# Mutating a minibinder against a PqqD family protein

The target is a PqqD family protein from Odoribacteraceae, possibly a single domain of it.

Target sequence: MKKINMKQMRVFTDSYREKYLLVDMSKGFMNAIYASLPSSSITRSLLQRIRESEGEIEITSAEESVLLSLVGGEKINGLPADALLFELNKGKFEERYREGMSVDEECGVMRDVVDEAYNEMENVNKQE

The binder is a 93-residue miniprotein.

Starting design: SNVQKVEVHNVDADEVADAVEAIARSFGLRLVKKETERGRDKKGRDRIMHAVMEFEAISDDPIFDVRAMNAVIDVDADDKPQLVLDMTYVGDN

The site on the target has two adjoining parts. One is a strand running from Tyr20 to Val23, flanked by the charged loop residues Lys19 and Asp24. The other is a largely nonpolar surface formed by the target's helical Gly28, Phe29 and Ala32 together with Ile76, Leu79 and Pro80.

In the starting design, binder Glu7 and His9 form backbone hydrogen bonds with the target strand. The binder's first helix reaches from target Lys19 to Leu79, while a binder loop and the fifth strand meet the target helix.

Structures and outcomes alike come from computational prediction, not from an assay. Each variant is made from the best design so far and compared with it, and all mutations are in the binder.

## 1. Val8Thr + Leu83Gln

Val8Thr + Leu83Gln scores far below the starting design. Originally, binder Val8 rests against target Leu21, and Leu83, in the binder's fifth strand, grazes the same side chain. The variant cannot be placed reliably on the target, so its contacts are unknown. Both mutations put polar groups near a hydrocarbon surface, a plausible cost, but their effects cannot be separated.

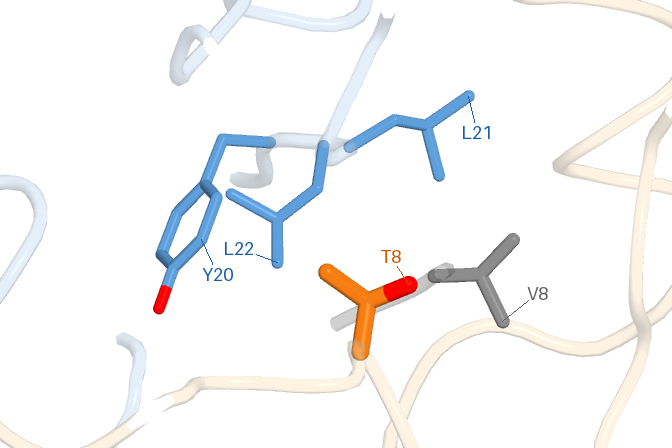
Val8Thr near target Tyr20, Leu21 and Leu22, with the old side chain gray, the new one orange and target residues blue. Only one of the repeated predictions is pictured each time, with dashes for its possible hydrogen bonds; the text counts only contacts that most of the models share.

## 2. Ser26Asp

Ser26Asp leaves predicted affinity about the same and is not kept. In the binder's first helix, Ser26 touches target Leu79 and makes a backbone hydrogen bond to target Asn77. Aspartate instead bonds to the backbone of target Leu79 and lies against Pro80. Meanwhile binder Ile23 loses its contact with target Leu79, so gains and losses may cancel.

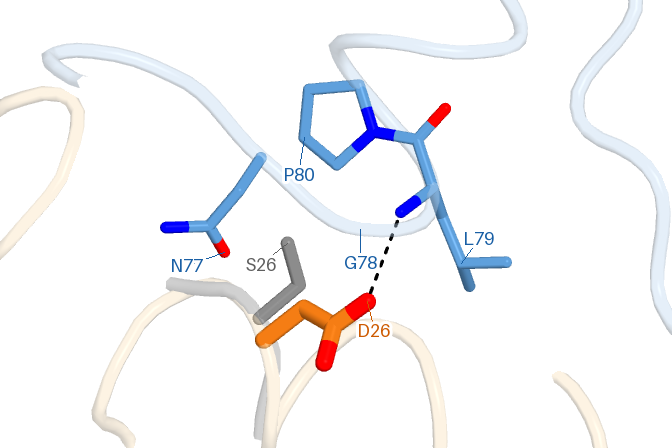
Ser26Asp beside target Asn77, Gly78, Leu79 and Pro80.

## 3. Asn10Arg + Tyr89Ile

Asn10Arg + Tyr89Ile scores about level with the starting design, which stays in place. Binder Asn10, in a loop, only skims the target, whereas arginine bonds to the backbone of target Glu18 and contacts Lys19 and Val103. In the fifth strand, binder Tyr89 covers target Lys27 and Gly28, but isoleucine reaches only Lys27. The mutations may offset each other, or each may matter little.

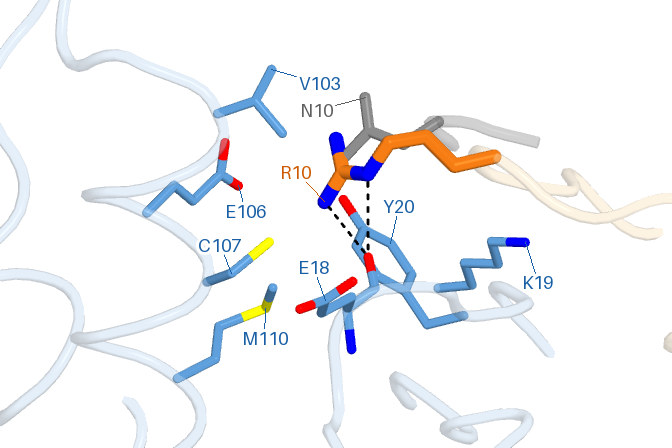
Asn10Arg with nearby target residues, including Glu18, Lys19 and Val103.

## 4. Val8Phe

With Val8Phe, predicted affinity falls. Both side chains sit against target Leu21, and binder Ala19 even gains a contact with that leucine, so the contacts do not explain the result. An aromatic ring may simply be awkward between the two binder residues that pair with the target strand.

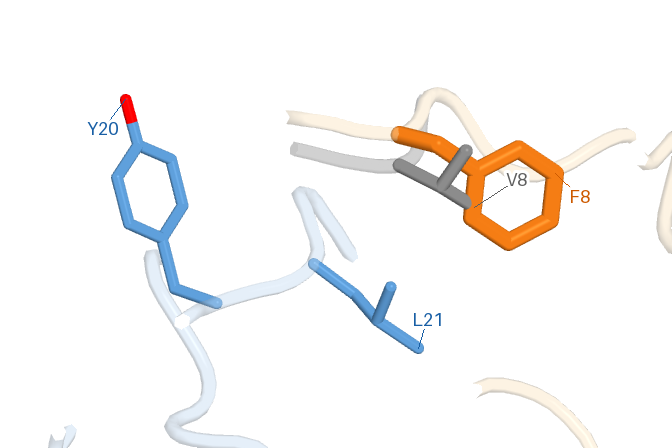
Val8Phe next to target Tyr20 and Leu21.

## 5. Ile23Leu

Ile23Leu is predicted to strengthen binding and gives the best design so far. Binder Ile23, in the first helix, presses against target Val11 and Leu79; leucine only brushes these and target Val23. The gains appear elsewhere on the helix, where binder Ala19 meets target Leu21 and binder Ser26 meets target Pro80. Leucine branches farther from the backbone and generally suits helices better, which may let this helix settle more comfortably.

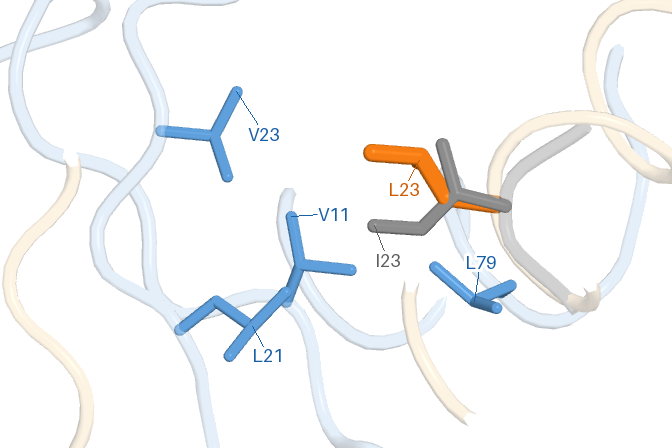
Ile23Leu among target Val11, Leu21, Val23 and Leu79.

## 6. Tyr89His

The Tyr89His variant is expected to be a weaker binder than the Ile23Leu design. Histidine keeps the contact with target Lys27 but gives up Gly28. Binder Ser26 also leaves target Pro80, and binder Phe64 loses its backbone hydrogen bond to target Asn31. Isoleucine lost target Gly28 too, in a pair with no net cost, so these wider shifts may be the better explanation.

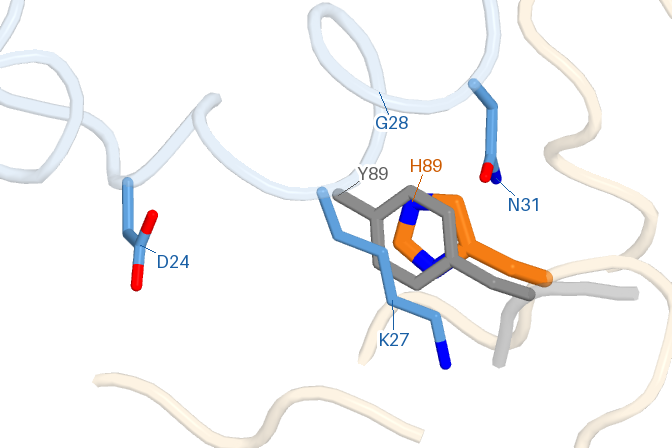
Tyr89His near target Asp24, Lys27, Gly28 and Asn31.

## 7. Phe64Ser

Predicted affinity falls sharply with Phe64Ser. From its binder loop, Phe64 nestles among target Met25, Gly28, Phe29, Ala32, Ile76 and Pro80, while its backbone bonds to target Asn31. Serine holds no consistent contact with the target. A small polar side chain presumably cannot replace the nonpolar surface that the ring buries.

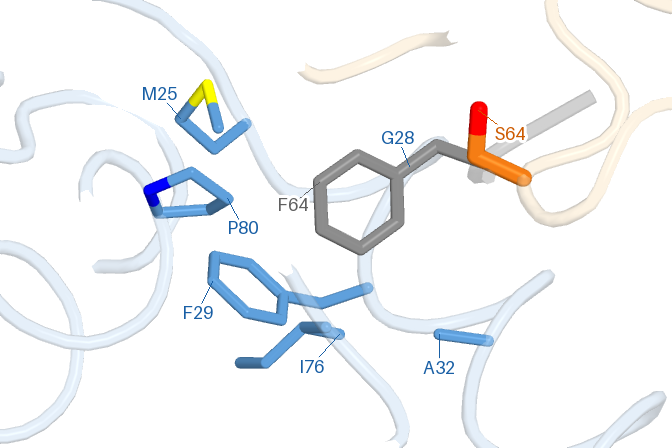
Phe64Ser amid target Met25, Gly28, Phe29, Ala32, Ile76 and Pro80.

## 8. Phe64Thr + Asp65Ser

Phe64Thr + Asp65Ser scores far below the best design so far. In place of the ring's broad contact, threonine just grazes target Gly28 and Asn31. Binder Asp65 leans on target Asn31, which serine scarcely reaches. Given variant 7, losing the ring is probably enough to account for the drop, though Asp65Ser may contribute.

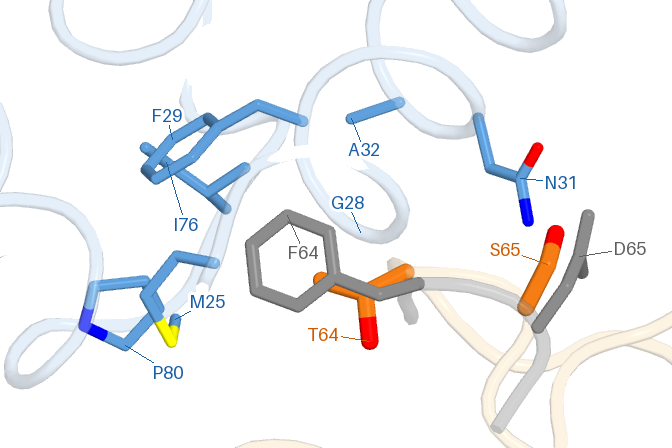
Phe64Thr + Asp65Ser with target residues including Gly28, Phe29, Asn31 and Ile76.

## 9. Asn10Asp + Asp65Glu

Asn10Asp + Asp65Glu is predicted to weaken binding greatly. Binder Asp10 gains a backbone hydrogen bond to target Lys19, but Glu65 exchanges aspartate's contact with target Asn31 for a light touch on Asn31 and Ala35. As in variant 6, binder Phe64 loses its bond to target Asn31 and binder Ser26 leaves target Pro80. Either the added charge or the longer side chain could be unsettling the interface.

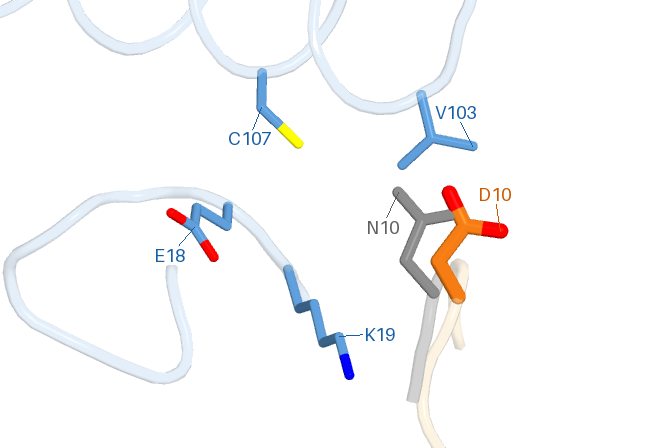
Asn10Asp near target Glu18, Lys19, Val103 and Cys107.

## 10. Gln4Glu

Gln4Glu is expected to make a much weaker binder. Gln4, in the binder's first strand, lies against target Asp24 and hydrogen-bonds to its backbone. Glutamate has nearly the same shape and stays in contact, but it lacks the amide's hydrogen bond donor and brings a negative charge next to the aspartate. The lost bond and the repulsion probably both count.

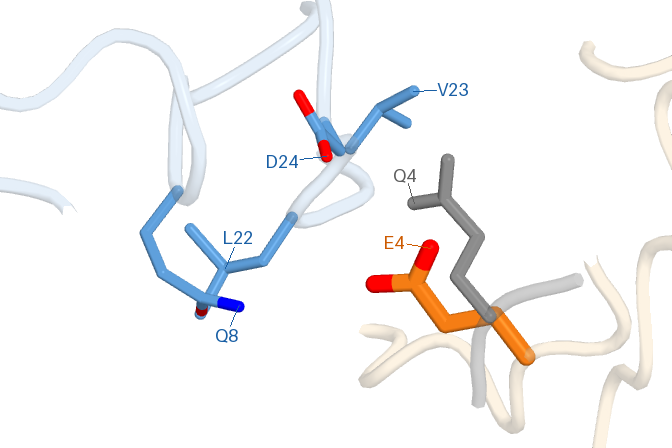
Gln4Glu beside target Gln8, Leu22, Val23 and Asp24.

## 11. Gln4Ile

With Gln4Ile, predicted affinity falls steeply. The model finds no dependable arrangement of the complex, so there are no new contacts to read. Isoleucine is uncharged, but its side chain cannot bond to the backbone of target Asp24 either. Together, the two mutations at this position suggest that the glutamine's hydrogen bond matters in itself.

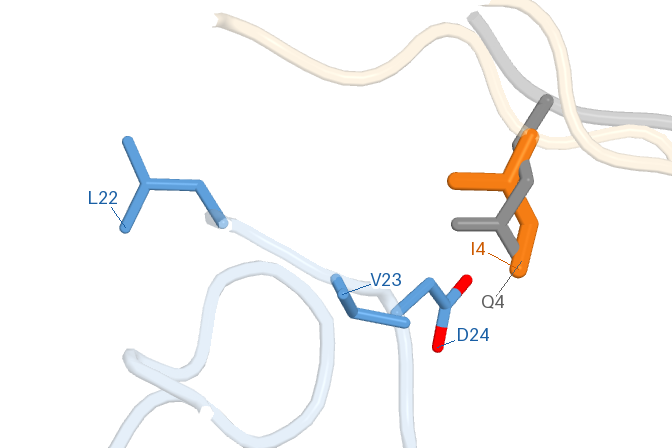
Gln4Ile with target Leu22, Val23 and Asp24.

## 12. Phe64Val

Phe64Val scores far below the best design so far. Valine makes no lasting contact where the ring lay between the target helix and target Ile76 and Pro80, and binder Val6 loses touch with target Leu22. Since valine is nonpolar, hydrophobicity alone appears insufficient here. The side chain probably also needs the reach and breadth of a ring.

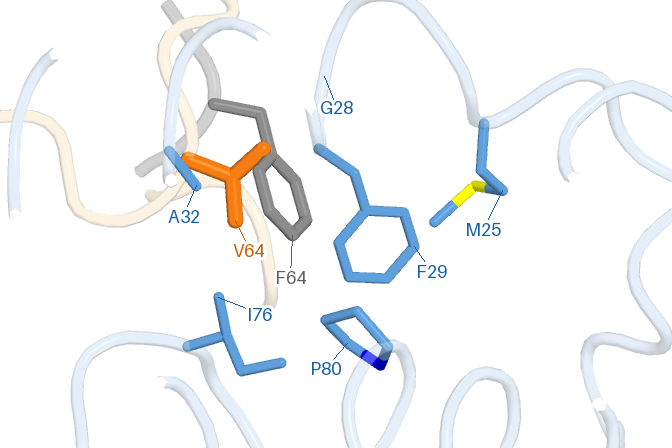
Phe64Val amid target Met25, Gly28, Phe29, Ala32, Ile76 and Pro80.

## 13. Asn10Lys

Asn10Lys is predicted to weaken binding. Lysine makes fuller contact with target Val103 than asparagine does, but binder Val6 parts from target Leu22 and binder Ser26 from target Pro80. A gain at the rim seems to cost packing elsewhere. Positive charge alone is a doubtful explanation, since arginine was tolerated here alongside Tyr89Ile.

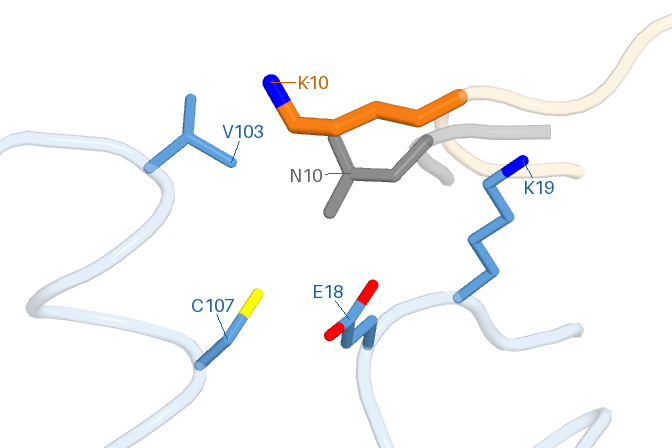
Asn10Lys near target Glu18, Lys19, Val103 and Cys107.

## 14. Ser26Asp

When Ser26Asp is made in the Ile23Leu design, predicted affinity rises, and both mutations are carried forward. Serine's backbone bond to target Asn77 again gives way to a bond between aspartate and the backbone of target Leu79, with contacts to Gly78 and Pro80. Binder Leu23 now sits against target Val11, Leu79 and Pro80, although binder His9 loses a hydrogen bond to target Tyr20.

Variant 2 differs from this one only at binder position 23. There isoleucine lost packing, whereas here leucine gains it. Positions 23 and 26 are about one helical turn apart and appear to fit the target as a unit, so a mutation's value can depend on its neighbors.

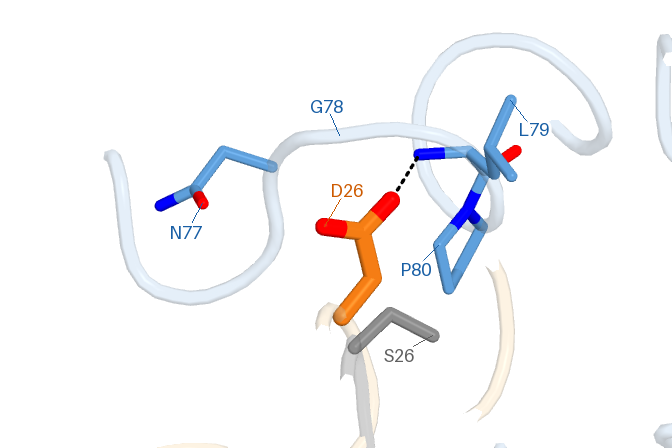
Ser26Asp beside target Asn77, Gly78, Leu79 and Pro80.

## 15. Met87Pro

The Met87Pro variant is expected to be a far weaker binder than the best design so far. Binder Met87 has only glancing contact with target Val23 and Asp24, yet with proline the complex cannot be modelled with confidence. The likely cause lies within the binder: proline lacks a backbone NH and restricts backbone angles, which could disrupt the fifth strand.

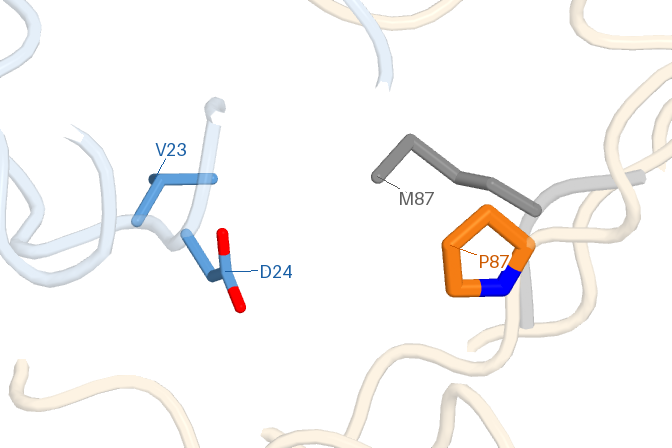
Met87Pro near target Val23 and Asp24.

## 16. Phe64Tyr

Predicted affinity is essentially unchanged by Phe64Tyr, so phenylalanine stays. Tyrosine keeps the contacts with target Gly28, Ala32, Ile76 and Pro80 and the backbone bond to Asn31, losing only target Phe29. Set against serine, threonine and valine, this supports the idea that the position needs a large ring, with no evident benefit from the hydroxyl.

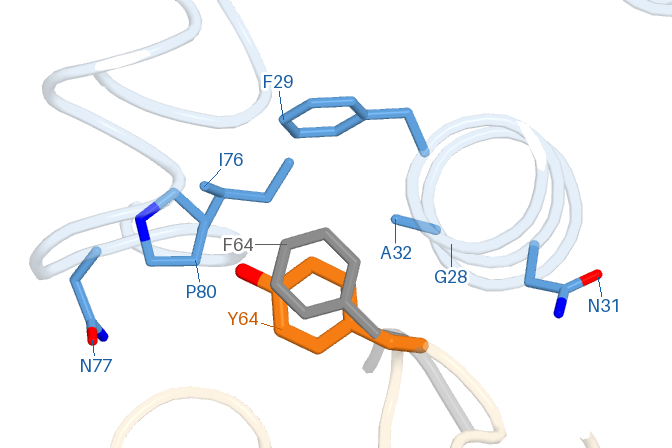
Phe64Tyr among target residues including Gly28, Phe29, Asn31, Ala32, Ile76 and Pro80.

## 17. Ala19Gly + Asp65Gly

Ala19Gly + Asp65Gly scores above the best design so far, and both are kept. Binder Ala19 rests on target Thr13 and Leu21, which glycine only skims, and binder position 65 stays marginal to target Asn31. Elsewhere, binder His9 regains its bond to target Tyr20, binder Asn10 bonds to the backbone of target Glu18, and binder Leu83 closes on target Leu21. In exchange, binder Leu23, Ile63 and Tyr89 lose contact with target Pro80, Lys75 and Gly28, respectively. Smaller residues may let the binder shift toward the target strand, but neither mutation can be credited alone.

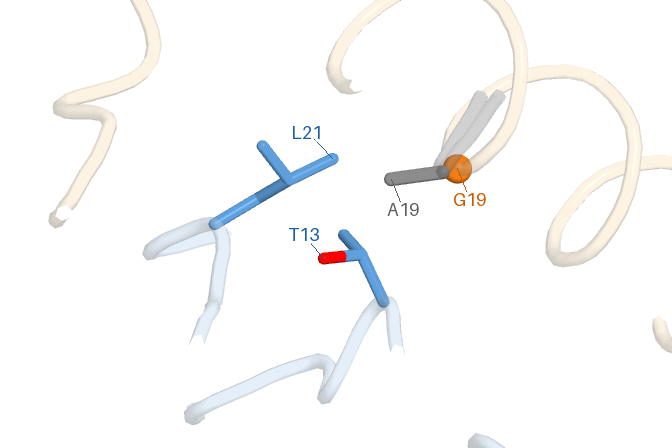
Ala19Gly facing target Thr13 and Leu21.

## What this target wants from a binder

The best design overall carries Ala19Gly + Ile23Leu + Ser26Asp + Asp65Gly. Its interface is modelled with confidence, and it is expected to be a much stronger binder than the start.

Final design: SNVQKVEVHNVDADEVADGVEALARDFGLRLVKKETERGRDKKGRDRIMHAVMEFEAISDDPIFGVRAMNAVIDVDADDKPQLVLDMTYVGDN

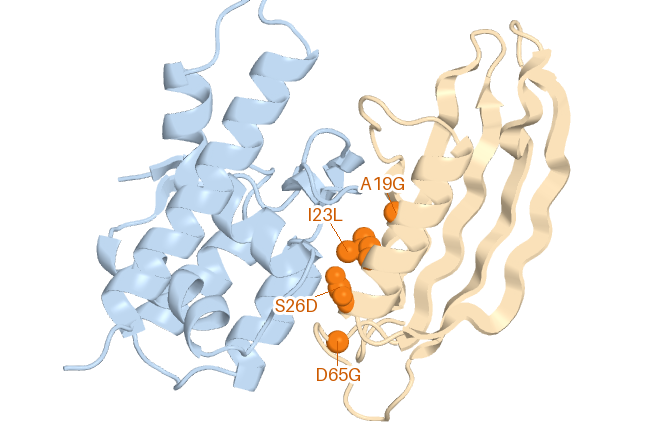
The final complex, with the target pale blue, the binder pale orange and the side chains that differ from the start as orange spheres.

Along the target strand, the predictions favor keeping the backbone pairing of binder Glu7 and His9, with a compact nonpolar residue at position 8. Binder Val6, Val8, Val16 and Leu83 form a hydrophobic cluster around target Leu21, and binder position 4 does best with glutamine, a neutral donor for the backbone of target Asp24. Salt bridges join binder Glu15 to target Lys19 and binder Asp92 to target Lys27, though no variant tests them.

On the adjoining surface, the predictions favor an aromatic ring, phenylalanine or tyrosine, at binder position 64, and Leu23 together with Asp26 near target Leu79 and Pro80. Glycines at binder positions 19 and 65 are supported only as a pair.

The changes to avoid in the binder, as modelled, are a small residue at 64, an acidic or aliphatic one at 4, proline at 87, and polar residues at 8 and 83 together. Asn10Asp + Asp65Glu is also very costly, while Val8Phe, Asn10Lys and Tyr89His carry smaller predicted penalties.